# Variants of a helical minibinder against RelE

The target was the bacterial addiction module toxin RelE. Its site comprised a helical face and the neighboring N-terminal segment.

Target sequence: MNDALREIKPAIFVGSSQKDLRAFPSAVRSEIGQSLFEAQLGEHPRNAKPLKGLGGVLEIRDNFDGDTYRAVYTVRFEGVLYVLHAFQKKSTSGIATPQRHMDLIRQRLRDAEAIHKATKGD

Starting binder, 69 residues: VTLEQVLEFFGGTIALMAEELGEQAAREFLEIVRTSGSSREALRRLKASFERFFKLQAVVDAEEARRNQ

Here is the predicted structure of the unmutated complex.
């Protein structure tokens, strides 16, 4: 009997991250959804890059209609993929994640840790 | 394996698809998990299945854009 689900990471969306992703254009949702699914299977999506300064945290980037859309997830906590944040970055800015988004990501990392401990703490 | 378990693991990422395609994907994922002879086979089939559903989503989106012109 195969136990494939034991080798796959469930995805937990922290805070409003799922709602924010669902608000993106459908082409963006499709690309990011595929990348998140690949990460759930234990792969490294080709459009995901490490987020500077946060170990085990990755950022998926998708360009659509002159804008950059980003989804941030972590695999820092064993066995579960946590989606922390999704946001749009307007056109000509540099590639760096704005500080307000970094602050939210840090908060949601703390939230993810609390969730993980509650489900694994027994 | 149950549909509830499939949705526990994949429901969030499935919800990024159109509702009709997401429902179809969930049922196909359940079938893949139930019928694969190994975890490796199941993972390969799941990846391929997800890729097909997102390609279908892109076709549906393109058709809707043309109609709404």
């Amino acid at each position: 009997m195969n136990d494939a689900l034991r080798e796959i990471k469930p995805a937990i969306f922290v805070g409003s991250s799922q709602k924010d992703l669902r608000a993106f254009p459908s082409a963006v949702r499709s690309e990011i959804g595929q990348s998140l699914f690949e990460a759930q299977l234990g792969e490294h999506p080709r459009n995901a890059k490490p987020l500077k300064g946060l170990g085990g945290v990755l950022e998926i980037r998708d360009n659509f209609d002159g804008d950059t859309y980003r989804a941030v997830y972590t695999v820092r906590f064993e066995g579960v993929l946590y989606v922390l944040h999704a946001f749009q970055k307007k056109s000509t800015s540099g590639i760096a994640t704005p500080q307000r988004h970094m602050d939210l990501i840090r908060q949601r990392l703390r939230d993810a840790e609390a969730i993980h401990k509650a489900t694994k703490g027994d | 394996v149950t549909l509830e378990q499939v949705l526990e693991f994949f429901g969030g990422t499935i919800a990024l698809m159109a509702e009709e395609l997401g429902e179809q994907a969930a049922r196909e994922f359940l079938e893949i998990v139930r019928t694969s002879g190994s975890s490796r086979e199941a993972l390969r089939r799941l990846k391929a299945s997800f890729e097909r559903f997102f390609k279908l989503q892109a076709v549906v989106d393109a058709e809707e854009a043309r109609r709404n012109q």

Binder helix 1 placed F9 and F10 against a largely hydrophobic patch formed by target L5, I8, P10, F37 and L41. Binder helix 3 ran from target A4 across F37 toward the polar S30 and S26.

None of these binders was made or assayed, so all structures and binding effects are predictions. Each variant was built on and compared with the baseline, the best design up to that point.

## Helix 3 and the central patch

The first variant was S36Q/E51Y/F54Y. Binder S36 had no consistent partner, E51 sat near the similarly charged target E38, and F54 lay against target S30, G33 and Q34. The combination was predicted to be severely damaging and was dropped. No reliable binding geometry emerged, so the cause could not be assigned to any one change.

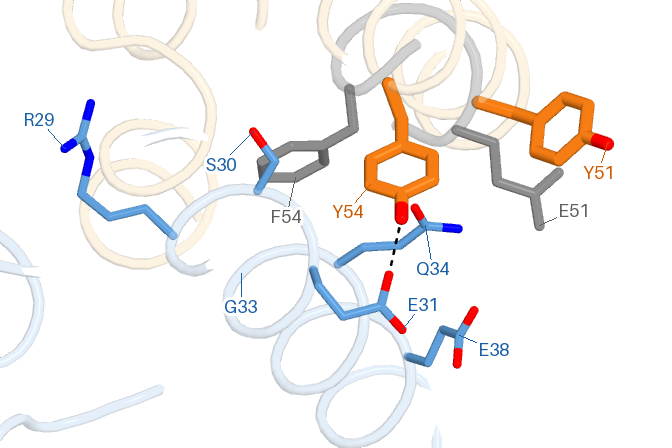
Binder changes F54Y and E51Y near target S30, G33, Q34 and E38, with old side chains gray, new ones orange and target residues blue. The close-ups each come from a single predicted structure, whose polar contacts are dashed; the text goes by what most predictions agree on, which may be fewer bonds.

F10Q/S39R/F50I altered three contacting residues: binder F10 touched target I8, F37, Q40 and L41, S39 hydrogen-bonded to the backbone of target A4, and F50 met target F37. This variant underperformed badly in silico and could not be placed with confidence. Putting a polar glutamine into the hydrophobic patch was a plausible cause, though it was not isolated.

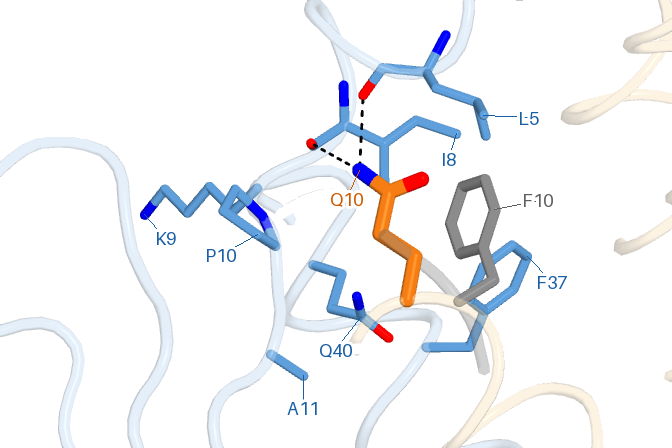
Binder change F10Q among target L5, I8, F37 and Q40.

L43K replaced a helix 3 leucine that rested on target I8. It was predicted to be advantageous and became the baseline. The lysine kept that contact, formed a salt bridge with target E7 and hydrogen-bonded to the backbone of target L41. Lysine probably suited this edge of the patch because its methylene groups could cover hydrophobic surface while its charged tip reached polar partners.

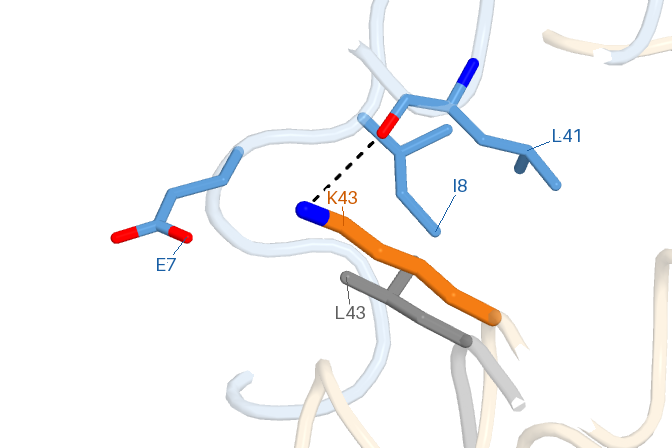
Binder change L43K beside target E7, I8 and L41.

G12L/K43H exchanged that lysine along with helix 1 G12, whose backbone hydrogen-bonded to target Q18. The predicted loss was large. Binder H43 still touched target I8 and L41 but lacked the salt bridge. Binder L12 met target A11, I12 and F13, while the backbone hydrogen bond between binder F9 and target A11 disappeared. Either the missing charge pair or the added bulk on helix 1 could have been responsible.

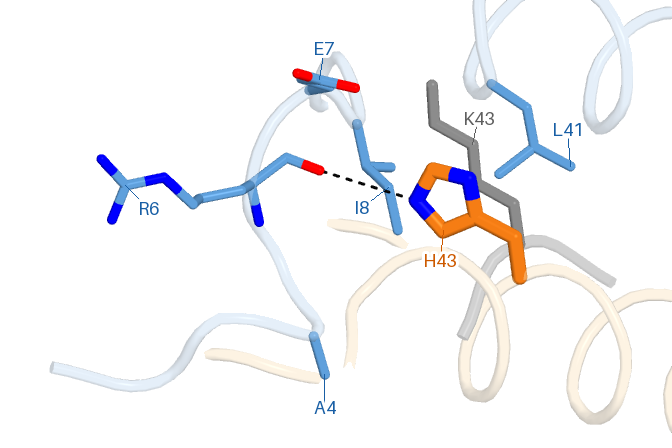
Binder change K43H near target E7, I8 and L41.

## Around the target's N-terminal segment

In F9K/E51R, the outgoing binder F9 contacted target L5, I8, K9 and P10, with hydrogen bonds from its backbone to target A11 and Q40. Binder E51 only grazed target Q34. The pair was predicted to be tolerated, and the baseline stood. The new lysine lost the A11 bond but hydrogen-bonded to the backbones of target L5 and I8, and binder R51 formed a salt bridge with target E38. These polar contacts may have offset what the phenylalanine had supplied.

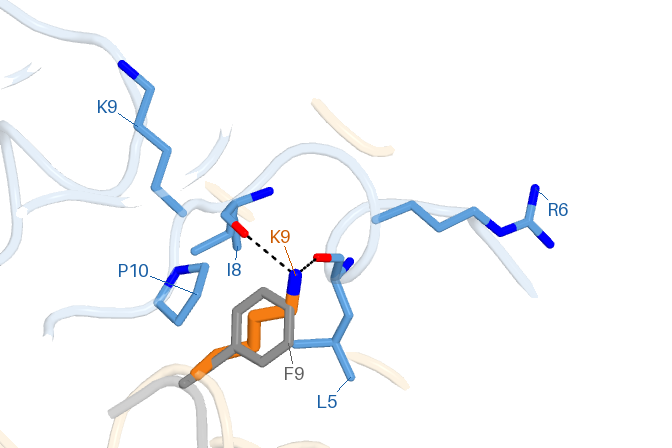
Binder change F9K beside target L5, I8, K9 and P10.

F10K/E51K/F54Y changed binder F10, then against target L5, I8, F37 and Q40, together with E51 near target Q34 and F54 against target R29, S30 and G33. It was predicted to destabilize the complex greatly. The binder shifted: its K10 took over the backbone bond to target A11, and its F9 moved onto target F37. Binder Y54 hydrogen-bonded to target S30, while K51 had no lasting partner. The rearrangement suggested that a charge fitted poorly where F10 had been, although the other changes may have contributed.

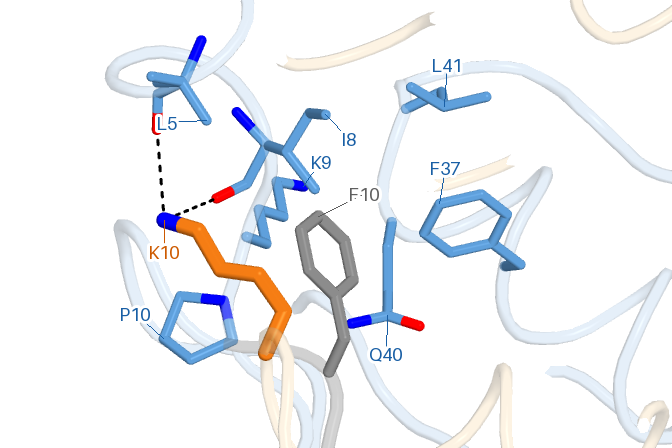
Binder change F10K among target I8, P10, F37 and Q40.

E8L/V33Y/Q57T involved all three helices. Binder V33 touched target L5, whereas E8 only brushed target P10 and A11, and Q57 only brushed target S26. The variant underperformed in silico and was set aside. Binder Y33 spread over target A4, L5 and I8, and the other two positions stayed marginal. The larger ring may have disturbed its neighbors, since binder F10, F29 and A42 each lost a contact.

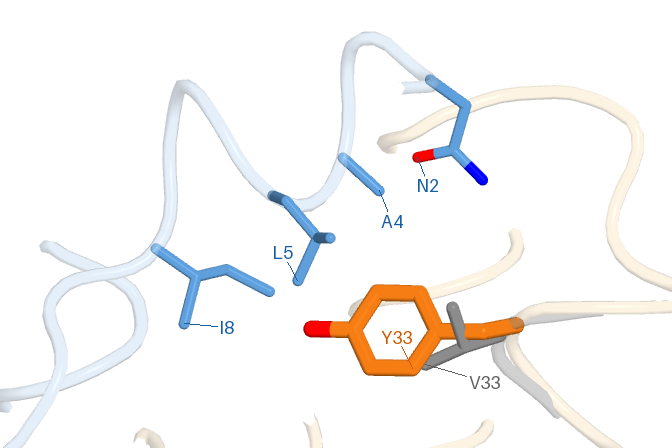
Binder change V33Y near target N2, A4, L5 and I8.

F9K was then tried alone, again removing the ring beside target L5 through P10. It brought neither predicted gain nor loss and was not kept. The lysine again hydrogen-bonded to the backbones of target L5 and I8 and stayed against L5 and P10. Binder position 9 apparently could use either a ring or a long chain ending in a hydrogen-bond donor.

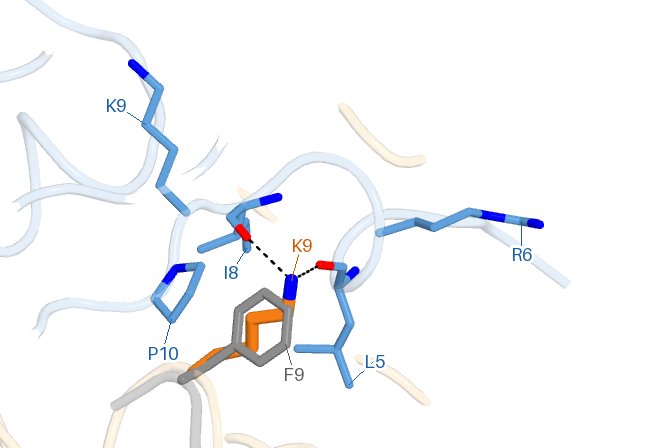
The single binder change F9K with target L5, R6, I8 and P10.

## The polar rim

A58E changed a helix 3 alanine that had no persistent contact with the target. The prediction was essentially unchanged, as was the baseline. The glutamate just reached target S30, probably too lightly to matter.

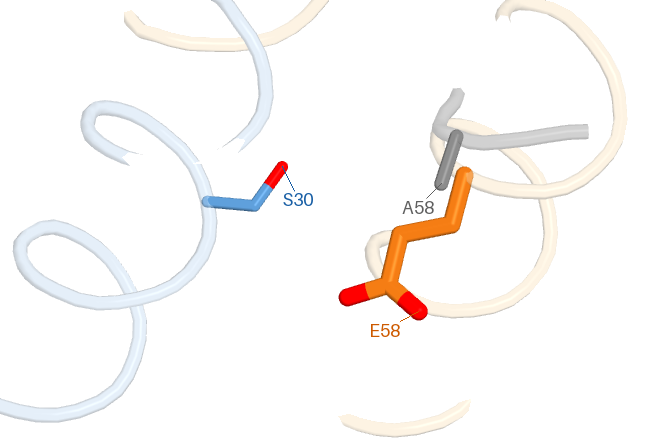
Binder change A58E near target S30.

On helix 1, A15K lengthened a residue that skimmed target Q18 and R22. The change was predicted to be tolerated but was not carried forward. Binder K15 lay along target Q18, and a backbone hydrogen bond linked it to target R22. Such peripheral contacts may barely repay the cost of ordering a flexible side chain.

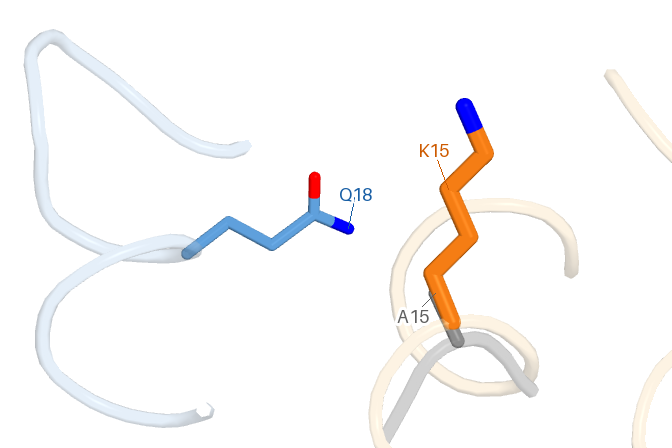
Binder change A15K beside target Q18.

D61H replaced a helix 3 aspartate that hydrogen-bonded to target S26. The variant performed like the baseline in silico and was not adopted. Histidine still touched that serine without the hydrogen bond, suggesting that the bond contributed little.

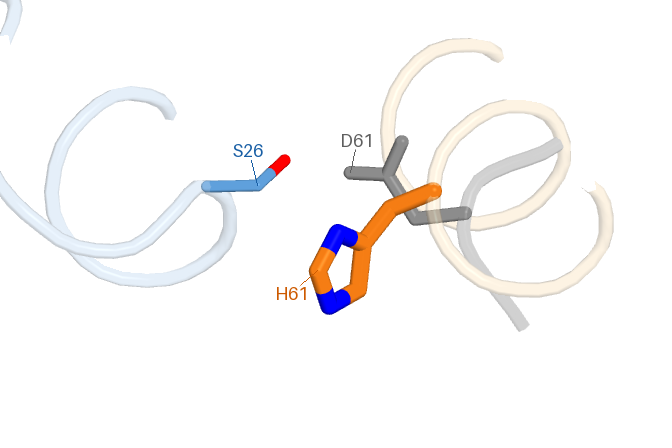
Binder change D61H beside target S26.

## The helical face and its borders

L16Q/K43V/K47I came next. Binder L16 on helix 1 contacted target L21 and R29, K43 paired with target E7, and K47 touched target E38 and paired with target E43. A large predicted loss followed, with no dependable model of the complex. Valine and isoleucine could not have kept the salt bridges, and glutamine made a hydrophobic contact residue polar, so any of the three might have mattered.

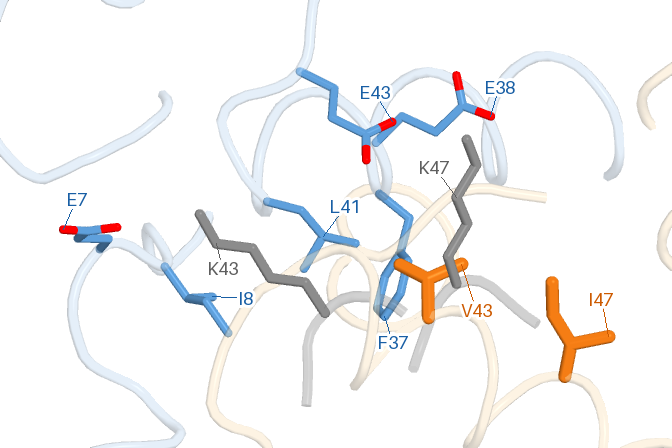
Binder changes K43V and K47I, overlaid on the earlier design's pose, near target E7, I8, E38, L41 and E43.

F9D/S38F/D61Y replaced binder F9 on the target's N-terminal segment, loop residue S38 at the fringe of target D3 and A4, and D61 on target S26. It was predicted to be highly damaging, and its placement was unresolved. Since lysine had been tolerated at binder position 9, losing the ring seemed an insufficient explanation. A short, negative aspartate could supply neither the ring's surface nor lysine's donated hydrogen bonds, but the two new aromatics remained suspects too.

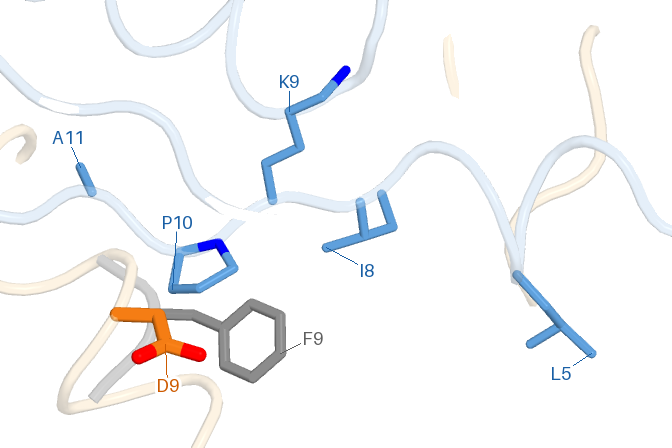
Binder change F9D near target L5, I8, K9, P10 and A11.

F50G/Q57S shortened two helix 3 residues: F50 lay against target G33, Q34 and F37, and Q57 hardly reached target S26. The pair was predicted to stabilize the complex and joined L43K in the baseline. Binder G50 kept only a faint contact with target F37, and S57 hydrogen-bonded to target S30. Binder F10 gained target L41 while losing L5, and T13 gained target F13 and L36. Removing the ring may have let helix 1 settle differently, although neither change was tried alone.

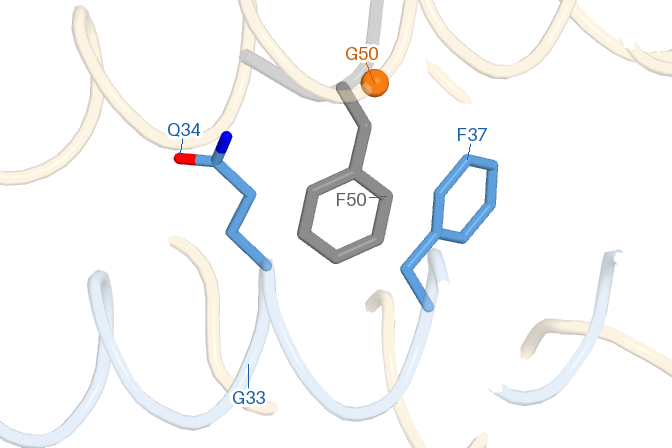
Binder change F50G opposite target G33, Q34 and F37.

L16R changed only the helix 1 leucine, which now contacted target L21, R29 and G33. It underperformed by a wide margin in silico, and no trustworthy bound arrangement was found. Arginine would have brought a bulky positive group to hydrophobic target L21 and close to positive target R29, a likely mismatch on both counts.

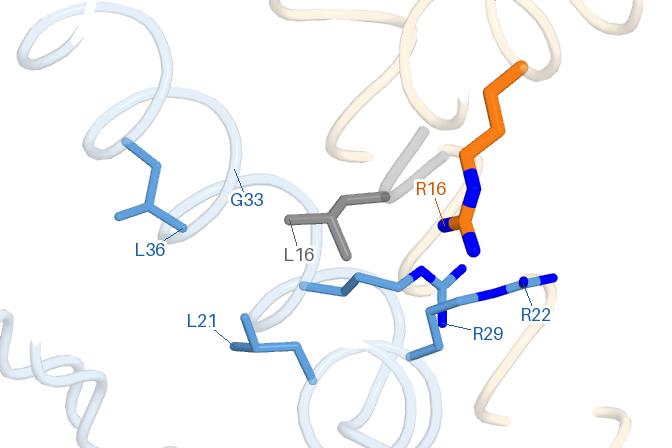
Binder change L16R, overlaid on the earlier design's pose, among target L21, R22, R29, G33 and L36.

## Outer helix 3 and the binder's edges

In G22R/E51R/A58E, binder G22 on helix 2 had no regular partner, E51 rested on target Q34, and A58 grazed target S30. The result was a predicted gain, and all three changes entered the baseline. Binder E58 contacted target A27 and made a backbone hydrogen bond with target S30, while R51 stayed on target Q34. Binder R22 sat near the target's own R22, a like-charge pairing that did not explain the gain. A58E alone and E51R alongside F9K had been neutral on an earlier baseline, so the benefit may have depended on context or on G22R.

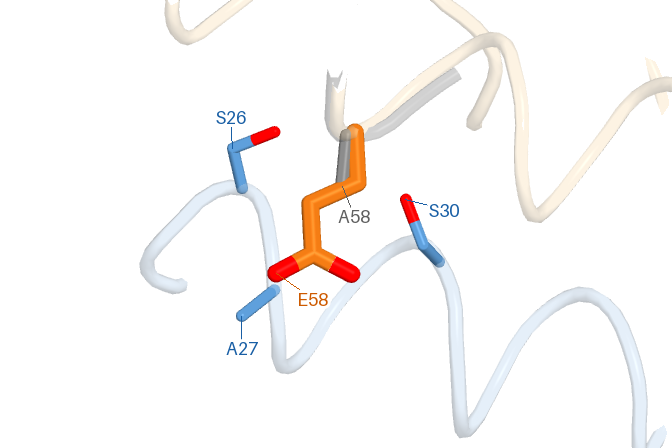
Binder change A58E near target S26, A27 and S30.

V1T/K55H altered the binder's first residue, which touched target N2, and a helix 3 lysine at the margin of target Q34. Predicted to be tolerated, it left the baseline in place. Binder T1 only brushed target L5 and H55 had no stable contact, consistent with minor roles for both positions.

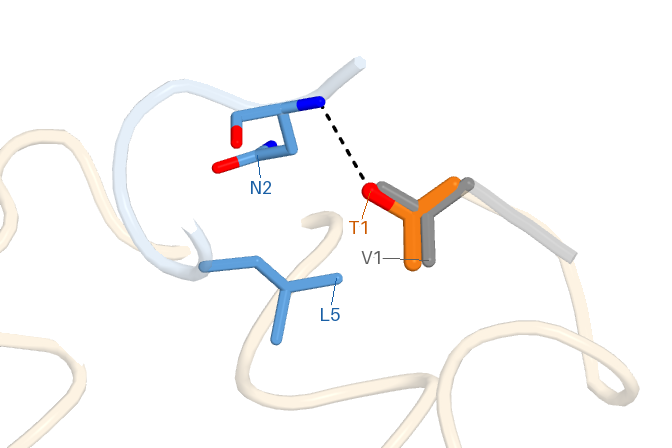
Binder change V1T near target N2 and L5.

F54M replaced the helix 3 ring covering target S30, G33, Q34 and F37. Its predicted effect was neutral, and it was not retained. Methionine kept all of those partners except F37, suggesting that a flexible hydrophobic chain could cover this surface about as well.

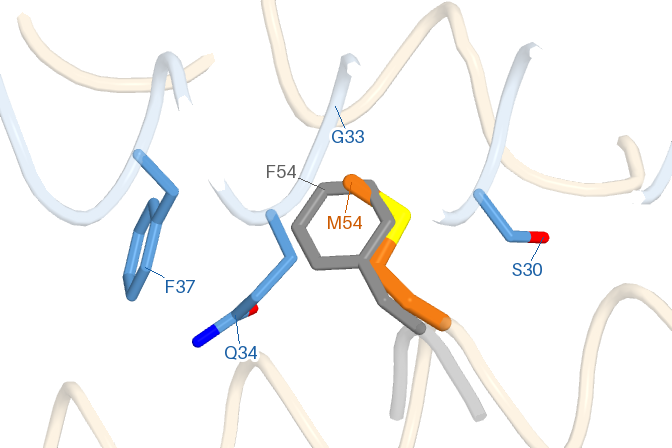
Binder change F54M against target S30, G33, Q34 and F37.

## The whole interface

The best design carried G22R/L43K/F50G/E51R/Q57S/A58E. It far outperformed the start in silico, and its interface was modelled with confidence.

Final sequence: VTLEQVLEFFGGTIALMAEELREQAAREFLEIVRTSGSSREAKRRLKASGRRFFKLSEVVDAEEARRNQ

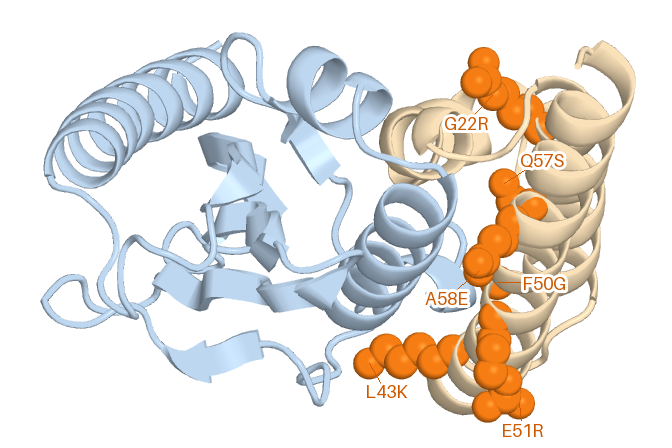
The final complex, with the target pale blue, the binder pale orange and side chains that differ from the start as orange spheres.

The predictions favored a hydrophobic core built around binder helix 1, with F10 against target I8, F37 and L41, and L16 against target L21. Binder F29 and L46 also covered target F37, and T13 hydrogen-bonded to target Q40, though these three were never varied. Binder position 9 accepted phenylalanine or lysine.

On helix 3, the clearest preference was lysine at position 43, spanning target I8 and E7. Binder K47 made a further salt bridge, with target E43. Phenylalanine or methionine suited binder position 54, and small residues at 50 and 57 were favored as a pair, as were binder R22, R51 and E58 as a group. Single changes at binder positions 15 and 61 made little predicted difference.

The predictions argued most directly against arginine at binder position 16. Polar or charged residues at 10, aspartate at 9, leucine at 12, tyrosine at 54, and histidine or valine at 43 also warrant caution, but each accompanied a large predicted loss only in combination with other changes.